A phenylalanine, one residue from the end of the target chain, lay where the binder's sheet and second helix came together. It belonged to a late embryogenesis abundant protein of the LEA-2 subgroup from Phnomibacter, and the binder was a 91-residue miniprotein.

Target sequence: MQKLVNIATLLLLLTACKAPQALQYNSIGAIQVQSIDMQTTDGIVDISFYNPNAFEVQLNRVEAVLSINNQPAGKANMDTLIAMTGLTNSTLPVRIQLNNQLLLGQSMQLLLGGSIPYQIEGFAMAGKKKPRWKIPFSQQGAFTRQMLEKLFR

Starting binder: GLKEFIDAIKRVQPNATVTPQPKGKGVAEAYRIGLPDLDLAIEIDIFKDGRSIISILNKDDELQLQFQPKDEEAADVAYLYVYNIVAILSA

Computed backbone of the complex, before any changes:
Amino acid sequence: MQKLVNIATLLLLLTACKAPQALQYNSIGAIQVQSIDMQTTDGIVDISFYNPNAFEVQLNRVEAVLSINNQPAGKANMDTLIAMTGLTNSTLPVRIQLNNQLLLGQSMQLLLGGSIPYQIEGFAMAGKKKPRWKIPFSQQGAFTRQMLEKLFR
Amino acid sequence: GLKEFIDAIKRVQPNATVTPQPKGKGVAEAYRIGLPDLDLAIEIDIFKDGRSIISILNKDDELQLQFQPKDEEAADVAYLYVYNIVAILSA
């Protein structure tokens, strides 16, 4: 009885380790367009995240594709190594590349009070000591006028 | 162009104001377009060399979006982006 209880207690302790928590989005800063031509708009945006873990998270590489109405409309990337201190906010400099015709062509749906379906798919390289883990992410939703209003507040 | 852009903004924002601004170094034209119904402003600097800076500012004059087109063709794309944003917010 005593030996079985001790083994069960040890196994329970091994399973009690806290899993790493996902980074939490805080806010998006101003979009500073670096170059623009007839086809493409390239810019940089600072995105703020909170690290809810007590440990530092190393983040090196983010690559994402934005799709609107199931058409690729933009890309985002970050190749800067960011050490995100535990229990602290950090700012990620994200480079964006946008397809002008696809984005400008969506105005009518928002003007008529509708929404624009979007998908964001990509990955980040992250880790505690080194950014060794490729963490895929996928987000989908609908752009609304209310979301645009929040961007300009 | 700039005139067409201002006219379009006034069409969707009848209370918009257009105020000439002090010209910085190398600036040929400078304007501020106030959008009181949206609590936004648009600032435009057009440089003598053909570059421009087009900015959207919030009620506290904090930068929200900025374009730096290298020529008039690129500026027209930036104007279209800003017009579409203002039109959607006005709907």

All structures and binding effects described here came from calculation, not experiment.

That phenylalanine, Phe152, was surrounded by binder residues Leu40, Ile56, Gln64, Leu65, Ile85 and Leu89. The binder's fifth strand paired with the target's strand through backbone hydrogen bonds at Ile31 and Val33. Its second helix ran from the target's Ile36 and Met38 across Leu104 to Leu110, Leu111 and Leu148. Each candidate carried edits to the binder and was compared with the reference, the best design up to that point.

## Candidate 1: positions 66 and 68

Tyrosine in place of Gln66, with arginine in place of Gln68, gave a poorer predicted binder. Tyr66 leaned on the target's Gln32 and kept the backbone hydrogen bond to Val33, but lost the one to Ile31. Arg68 only grazed the target. The added side-chain contact may not have repaid the weaker strand pairing.

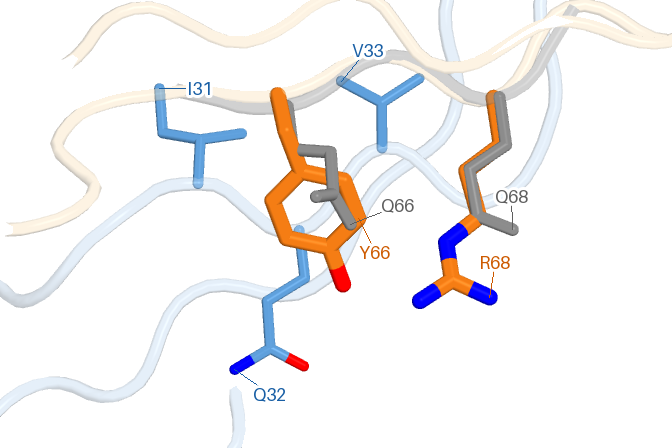
Tyr66 and Arg68 with target Ile31, Gln32 and Val33, showing old side chains in gray, new ones in orange and the target in blue. Only one of the repeated predictions is pictured each time, with dashes for its possible hydrogen bonds; only those that persist from model to model count as bonds in the text.

## Candidate 2: positions 40 and 67

Alanine in place of Leu40 and tyrosine in place of Phe67 brought a large predicted loss. Both kept their partners, the target's Phe152 for Ala40 and Val33 and Ile36 for Tyr67. However, the binder's Gln64 shifted from Phe152 to Leu151, and its Leu65 left Ile31 and Phe152. A smaller side chain at 40, or a hydroxyl among hydrocarbons at 67, could have unsettled the packing.

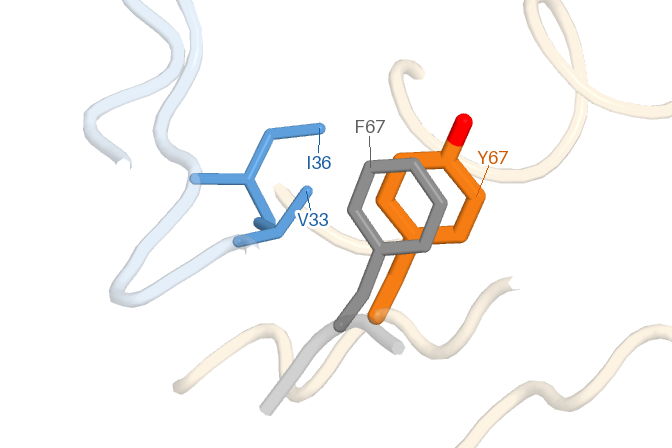
Tyrosine in place of Phe67, beside target Val33 and Ile36.

## Candidate 3: positions 67 and 87

Tyrosine in place of Phe67, now with arginine in place of Ala87, was strongly disfavored by the calculation. No reliable bound arrangement emerged, so contacts could not explain the result. Ala87 had only brushed the target's Leu111. The recurrence of Tyr67 cast suspicion on its hydroxyl, though it was never tested alone.

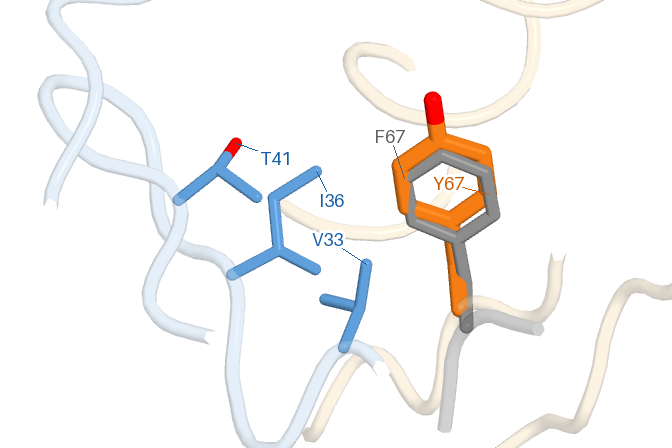
Tyrosine in place of Phe67, with target Val33, Ile36 and Thr41.

## Candidate 4: positions 73 and 91

Methionine in place of Glu73 and valine in place of Ala91 left predicted binding about the same. Met73 rested on the target's Met38, as the glutamate had, while Val91 made fuller contact with Leu111 than alanine. Extra hydrophobic surface at these margins apparently added little, and neither edit was kept.

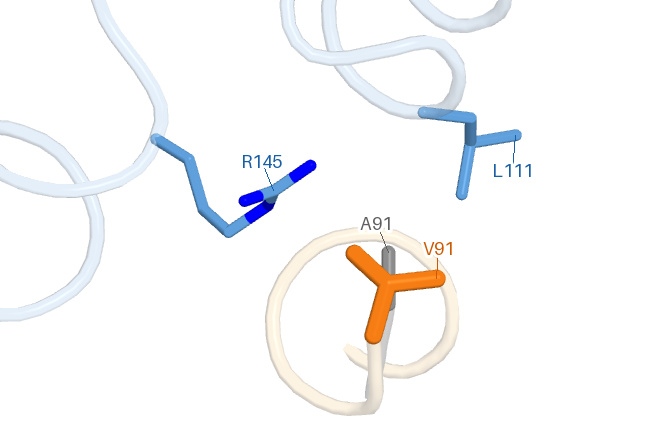
Valine in place of Ala91, near target Leu111 and Arg145.

## Candidate 5: positions 81 and 88

Glycine in place of Tyr81 and leucine in place of Ile88 were predicted to impair binding severely. The complex could no longer be modelled with confidence. Tyr81 had covered the target's Ile36, Asn100 and Leu104 and hydrogen-bonded to Asn100, while Ile88 had nestled among target leucines. Glycine removes the whole side chain and destabilizes helices, making it the likelier cause, although leucine's different branching may have contributed.

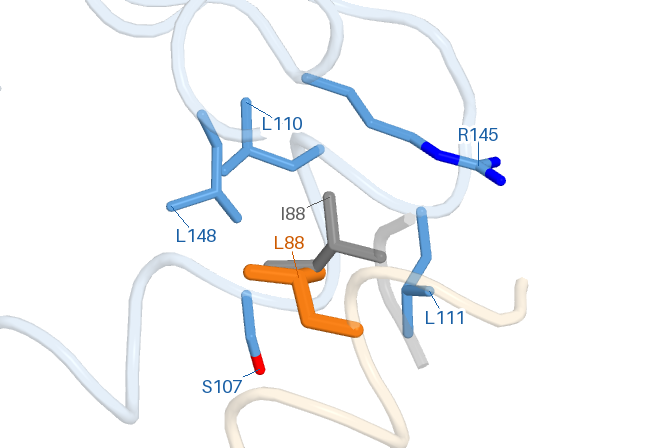
Leucine in place of Ile88, with target Ser107, Leu110, Leu111, Arg145 and Leu148.

## Candidate 6: positions 80 and 88

With isoleucine in place of Leu80 and valine in place of Ile88, the calculation showed no clear change. Ile80 still lay against the target's Leu104. Val88 retained isoleucine's packing on Ser107, Leu110, Leu111, Arg145 and Leu148, though the backbone hydrogen bond with Arg145 disappeared. Similar branched side chains seemed to be tolerated, and the reference stood.

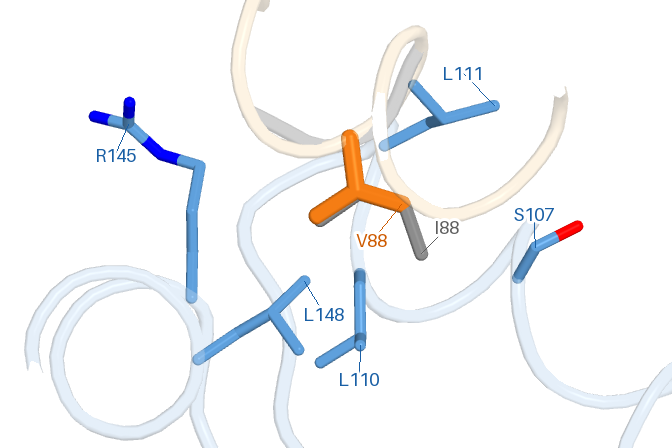
Valine in place of Ile88, among target Ser107, Leu110, Leu111, Arg145 and Leu148.

## Candidate 7: positions 40 and 67

Alanine in place of Leu40, paired with asparagine in place of Phe67, made a far poorer predicted binder. Its placement on the target was uncertain. The edits took hydrocarbon away from the target's Phe152 and substituted a polar amide for the ring covering Val33 and Ile36, so either could have been costly.

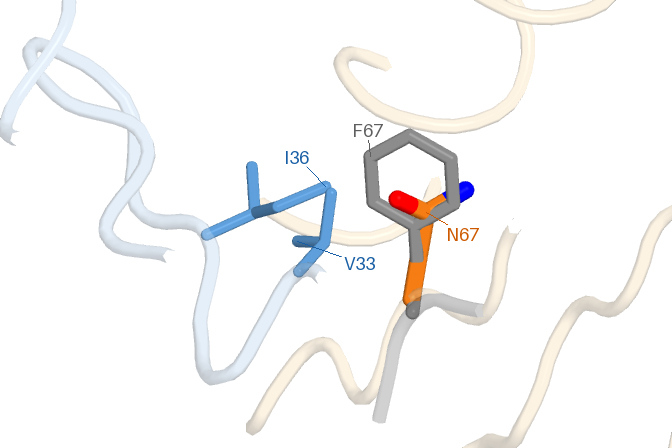
Asparagine in place of Phe67, with target Val33 and Ile36.

## Candidate 8: positions 40 and 64

Tryptophan in place of both Leu40 and Gln64 was disfavored by the calculation. Despite its size, Trp40 scarcely reached the target's Phe152. Trp64 lay against Leu151 and Phe152 but lost the backbone hydrogen bond to Ile31. The bulky rings may have been unable to fit without displacing the strand.

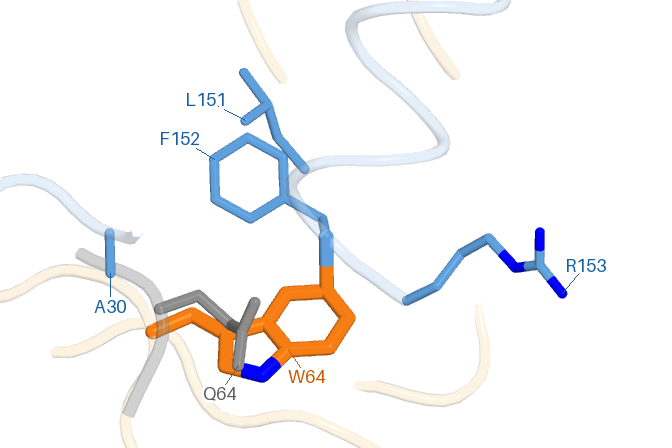
Tryptophan in place of Gln64, with target Ala30, Leu151, Phe152 and Arg153.

## Candidate 9: positions 64 and 69

Leucine in place of Gln64 and alanine in place of Pro69 produced a predicted gain. Leu64 kept the backbone bond to the target's Ile31 and offered Phe152 a wholly nonpolar neighbor. Ala69, like the proline, only skimmed Ile36. The binder's Leu63 now met Ala30, and its Gln68 formed a backbone hydrogen bond with Val33. Better packing or release from proline's backbone constraint could have extended the pairing. Both edits entered the reference.

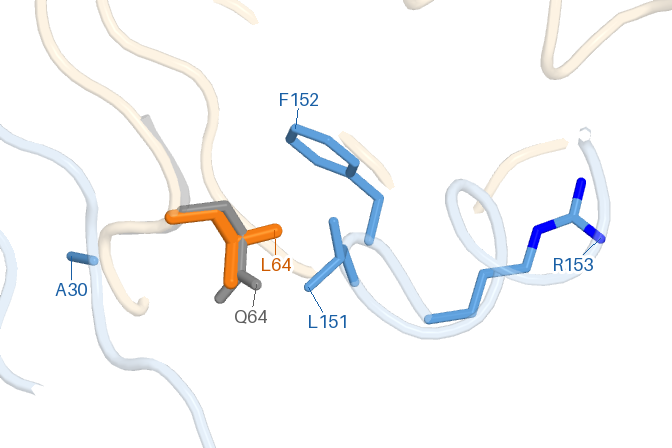
Leucine in place of Gln64, with target Ala30, Leu151, Phe152 and Arg153.

## Candidate 10: positions 63 and 74

A large predicted loss followed from valine in place of Leu63 and histidine in place of Ala74. The shorter Val63 nearly lost touch with the target's Ala30. His74 reached Asp37 as well as Ile36, but the backbone bond between the binder's Gln68 and the target's Val33 vanished. Histidine may have wedged the chains apart where a methyl group had sufficed.

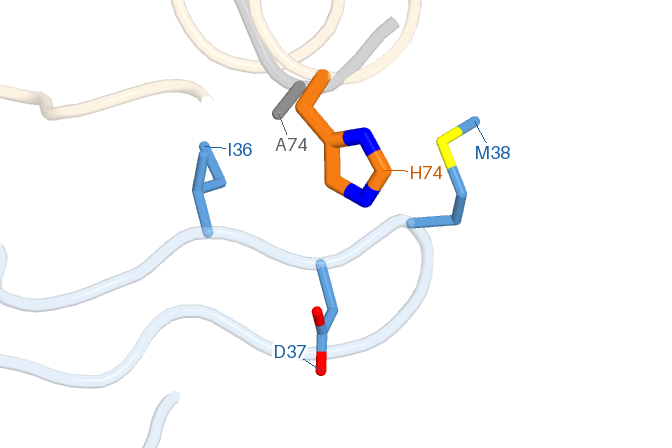
Histidine in place of Ala74, beside target Ile36, Asp37 and Met38.

## Candidate 11: positions 68 and 84

Asparagine in place of Gln68 and threonine in place of Asn84 were predicted to improve binding. Asn68 gave up packing on the target's Gln34, kept the backbone pairing with Val33 and added a hydrogen bond to that residue's backbone, a role that suits a short amide. Thr84 traded a hydrogen bond with the target's Ser107 for packing on Leu104, and the binder's Ile88 also left Ser107. Either new contact might explain the result, and both edits were carried forward.

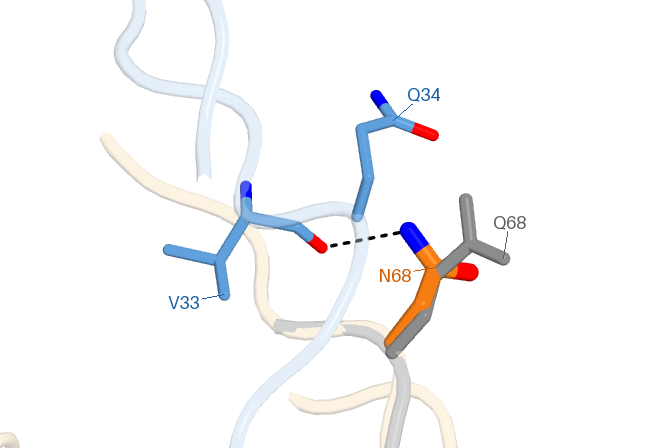
Asparagine in place of Gln68, beside target Val33 and Gln34.

## Candidate 12: positions 65 and 89

Methionine in place of Leu65 and phenylalanine in place of Leu89 yielded a poorer predicted binder. Met65 still touched the target's Ile31 and Phe152, and Phe89 its Leu148, Glu149 and Phe152. The binder's Leu40, however, lost contact with Phe152, suggesting that side chains of a different shape had nudged the ring out of position.

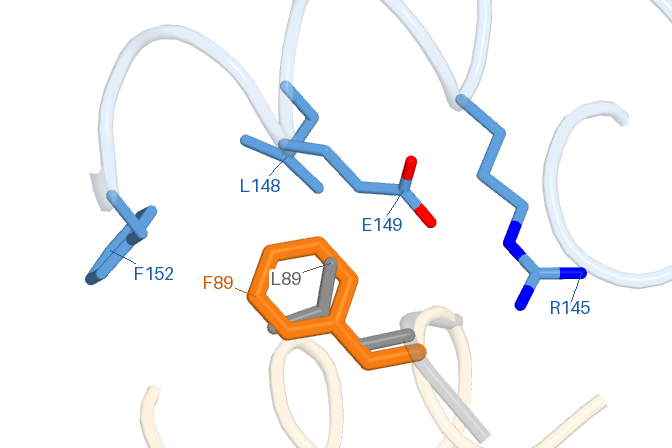
Phenylalanine in place of Leu89, with target Arg145, Leu148, Glu149 and Phe152.

## Candidate 13: positions 64 and 67

The calculation strongly disfavored tryptophan in place of both Leu64 and Phe67. It found no convincing binding mode. Trp64 had still allowed one in candidate 8, which hinted that the larger ring at 67 crowded the target's Val33 and Ile36, though the other residues differed too.

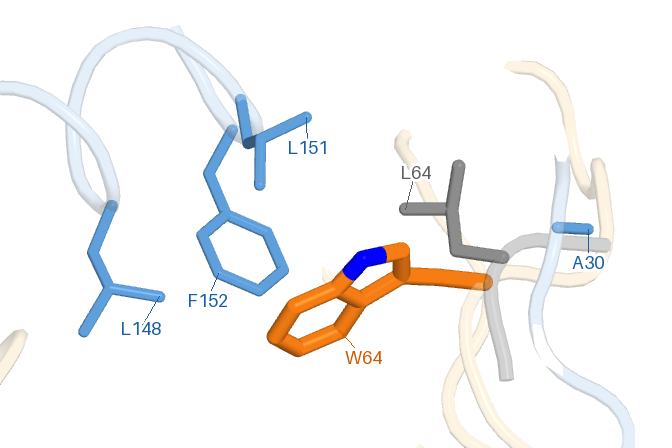
Tryptophan in place of Leu64, with target Ala30, Leu148, Leu151 and Phe152.

## Candidate 14: positions 66 and 72

Arginine in place of Gln66, with glutamine in place of Glu72, gave a better predicted binder. Unlike the earlier tyrosine, Arg66 preserved the backbone bonds to the target's Ile31 and Val33. Position 72 had no lasting target contact before or after. The unchanged contacts offered no explanation, although both edits made the binder's net charge more positive. This candidate became the reference.

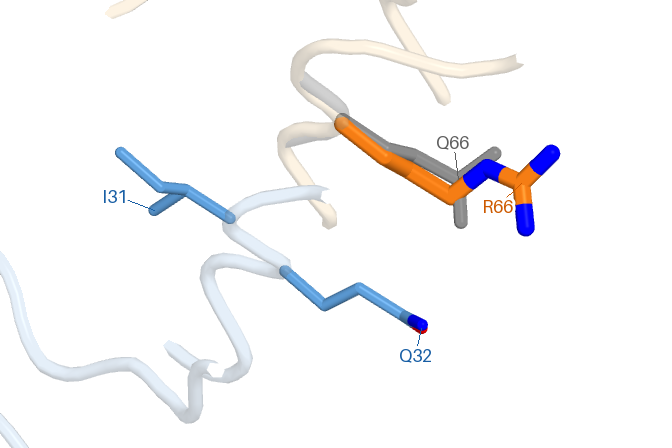
Arginine in place of Gln66, beside target Ile31 and Gln32.

## Candidate 15: positions 88 and 89

Alanine in place of Ile88 and threonine in place of Leu89 were predicted to impair binding greatly. Ala88 kept the target's Leu110 but lost Leu111, Arg145 and Leu148, and Thr89 no longer reached Phe152. The binder's Thr84 also came away from Leu104. The smaller side chains probably left the hydrophobic surface underfilled.

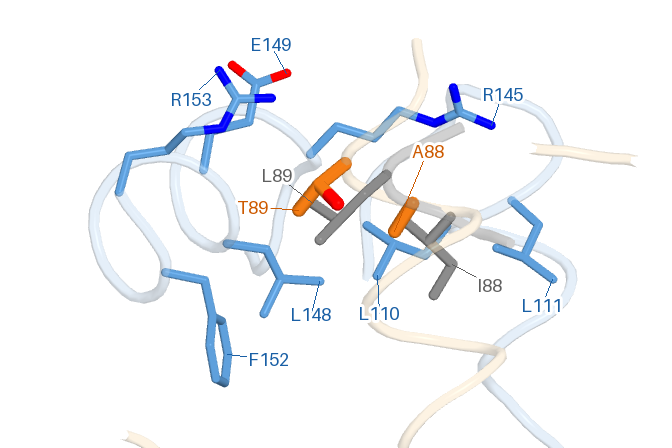
Ala88 and Thr89 with target Leu110, Leu111, Arg145, Leu148, Glu149, Phe152 and Arg153.

## What the target asked of a binder

Candidate 14 was the best design, a far better predicted binder than the start, with a confidently modelled interface. It carried Leu64, Arg66, Asn68, Ala69, Gln72 and Thr84.

Final binder: GLKEFIDAIKRVQPNATVTPQPKGKGVAEAYRIGLPDLDLAIEIDIFKDGRSIISILNKDDELLLRFNAKDQEAADVAYLYVYTIVAILSA

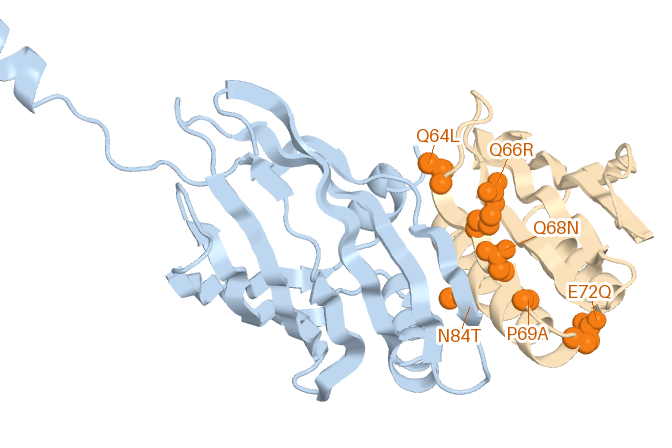
The final complex, with the target pale blue, the binder pale orange and side chains that differ from the start as orange spheres.

The predictions favored enclosing the target's Phe152 with leucines at binder positions 40, 64, 65 and 89 and isoleucines at 56 and 85. They also favored continuous backbone pairing with the target's Ile31 and Val33 through positions 64, 66 and 68, with a short amide at 68 and no proline at 69.

Elsewhere on the binder, the preferred designs kept phenylalanine at 67 and alanine at 74 against the target's Ile36, tyrosine at 81 against Asn100 and Leu104, threonine at 84, and isoleucine or valine at 88 among the target's leucines. Because edits came in pairs, these individual preferences remained inferences. The combinations to avoid, by the calculation, were those that enlarged or shrank the side chains around the target's Phe152, replaced the binder's Phe67, stripped down its Tyr81 or Ile88, or gained side-chain contact at the expense of strand pairing.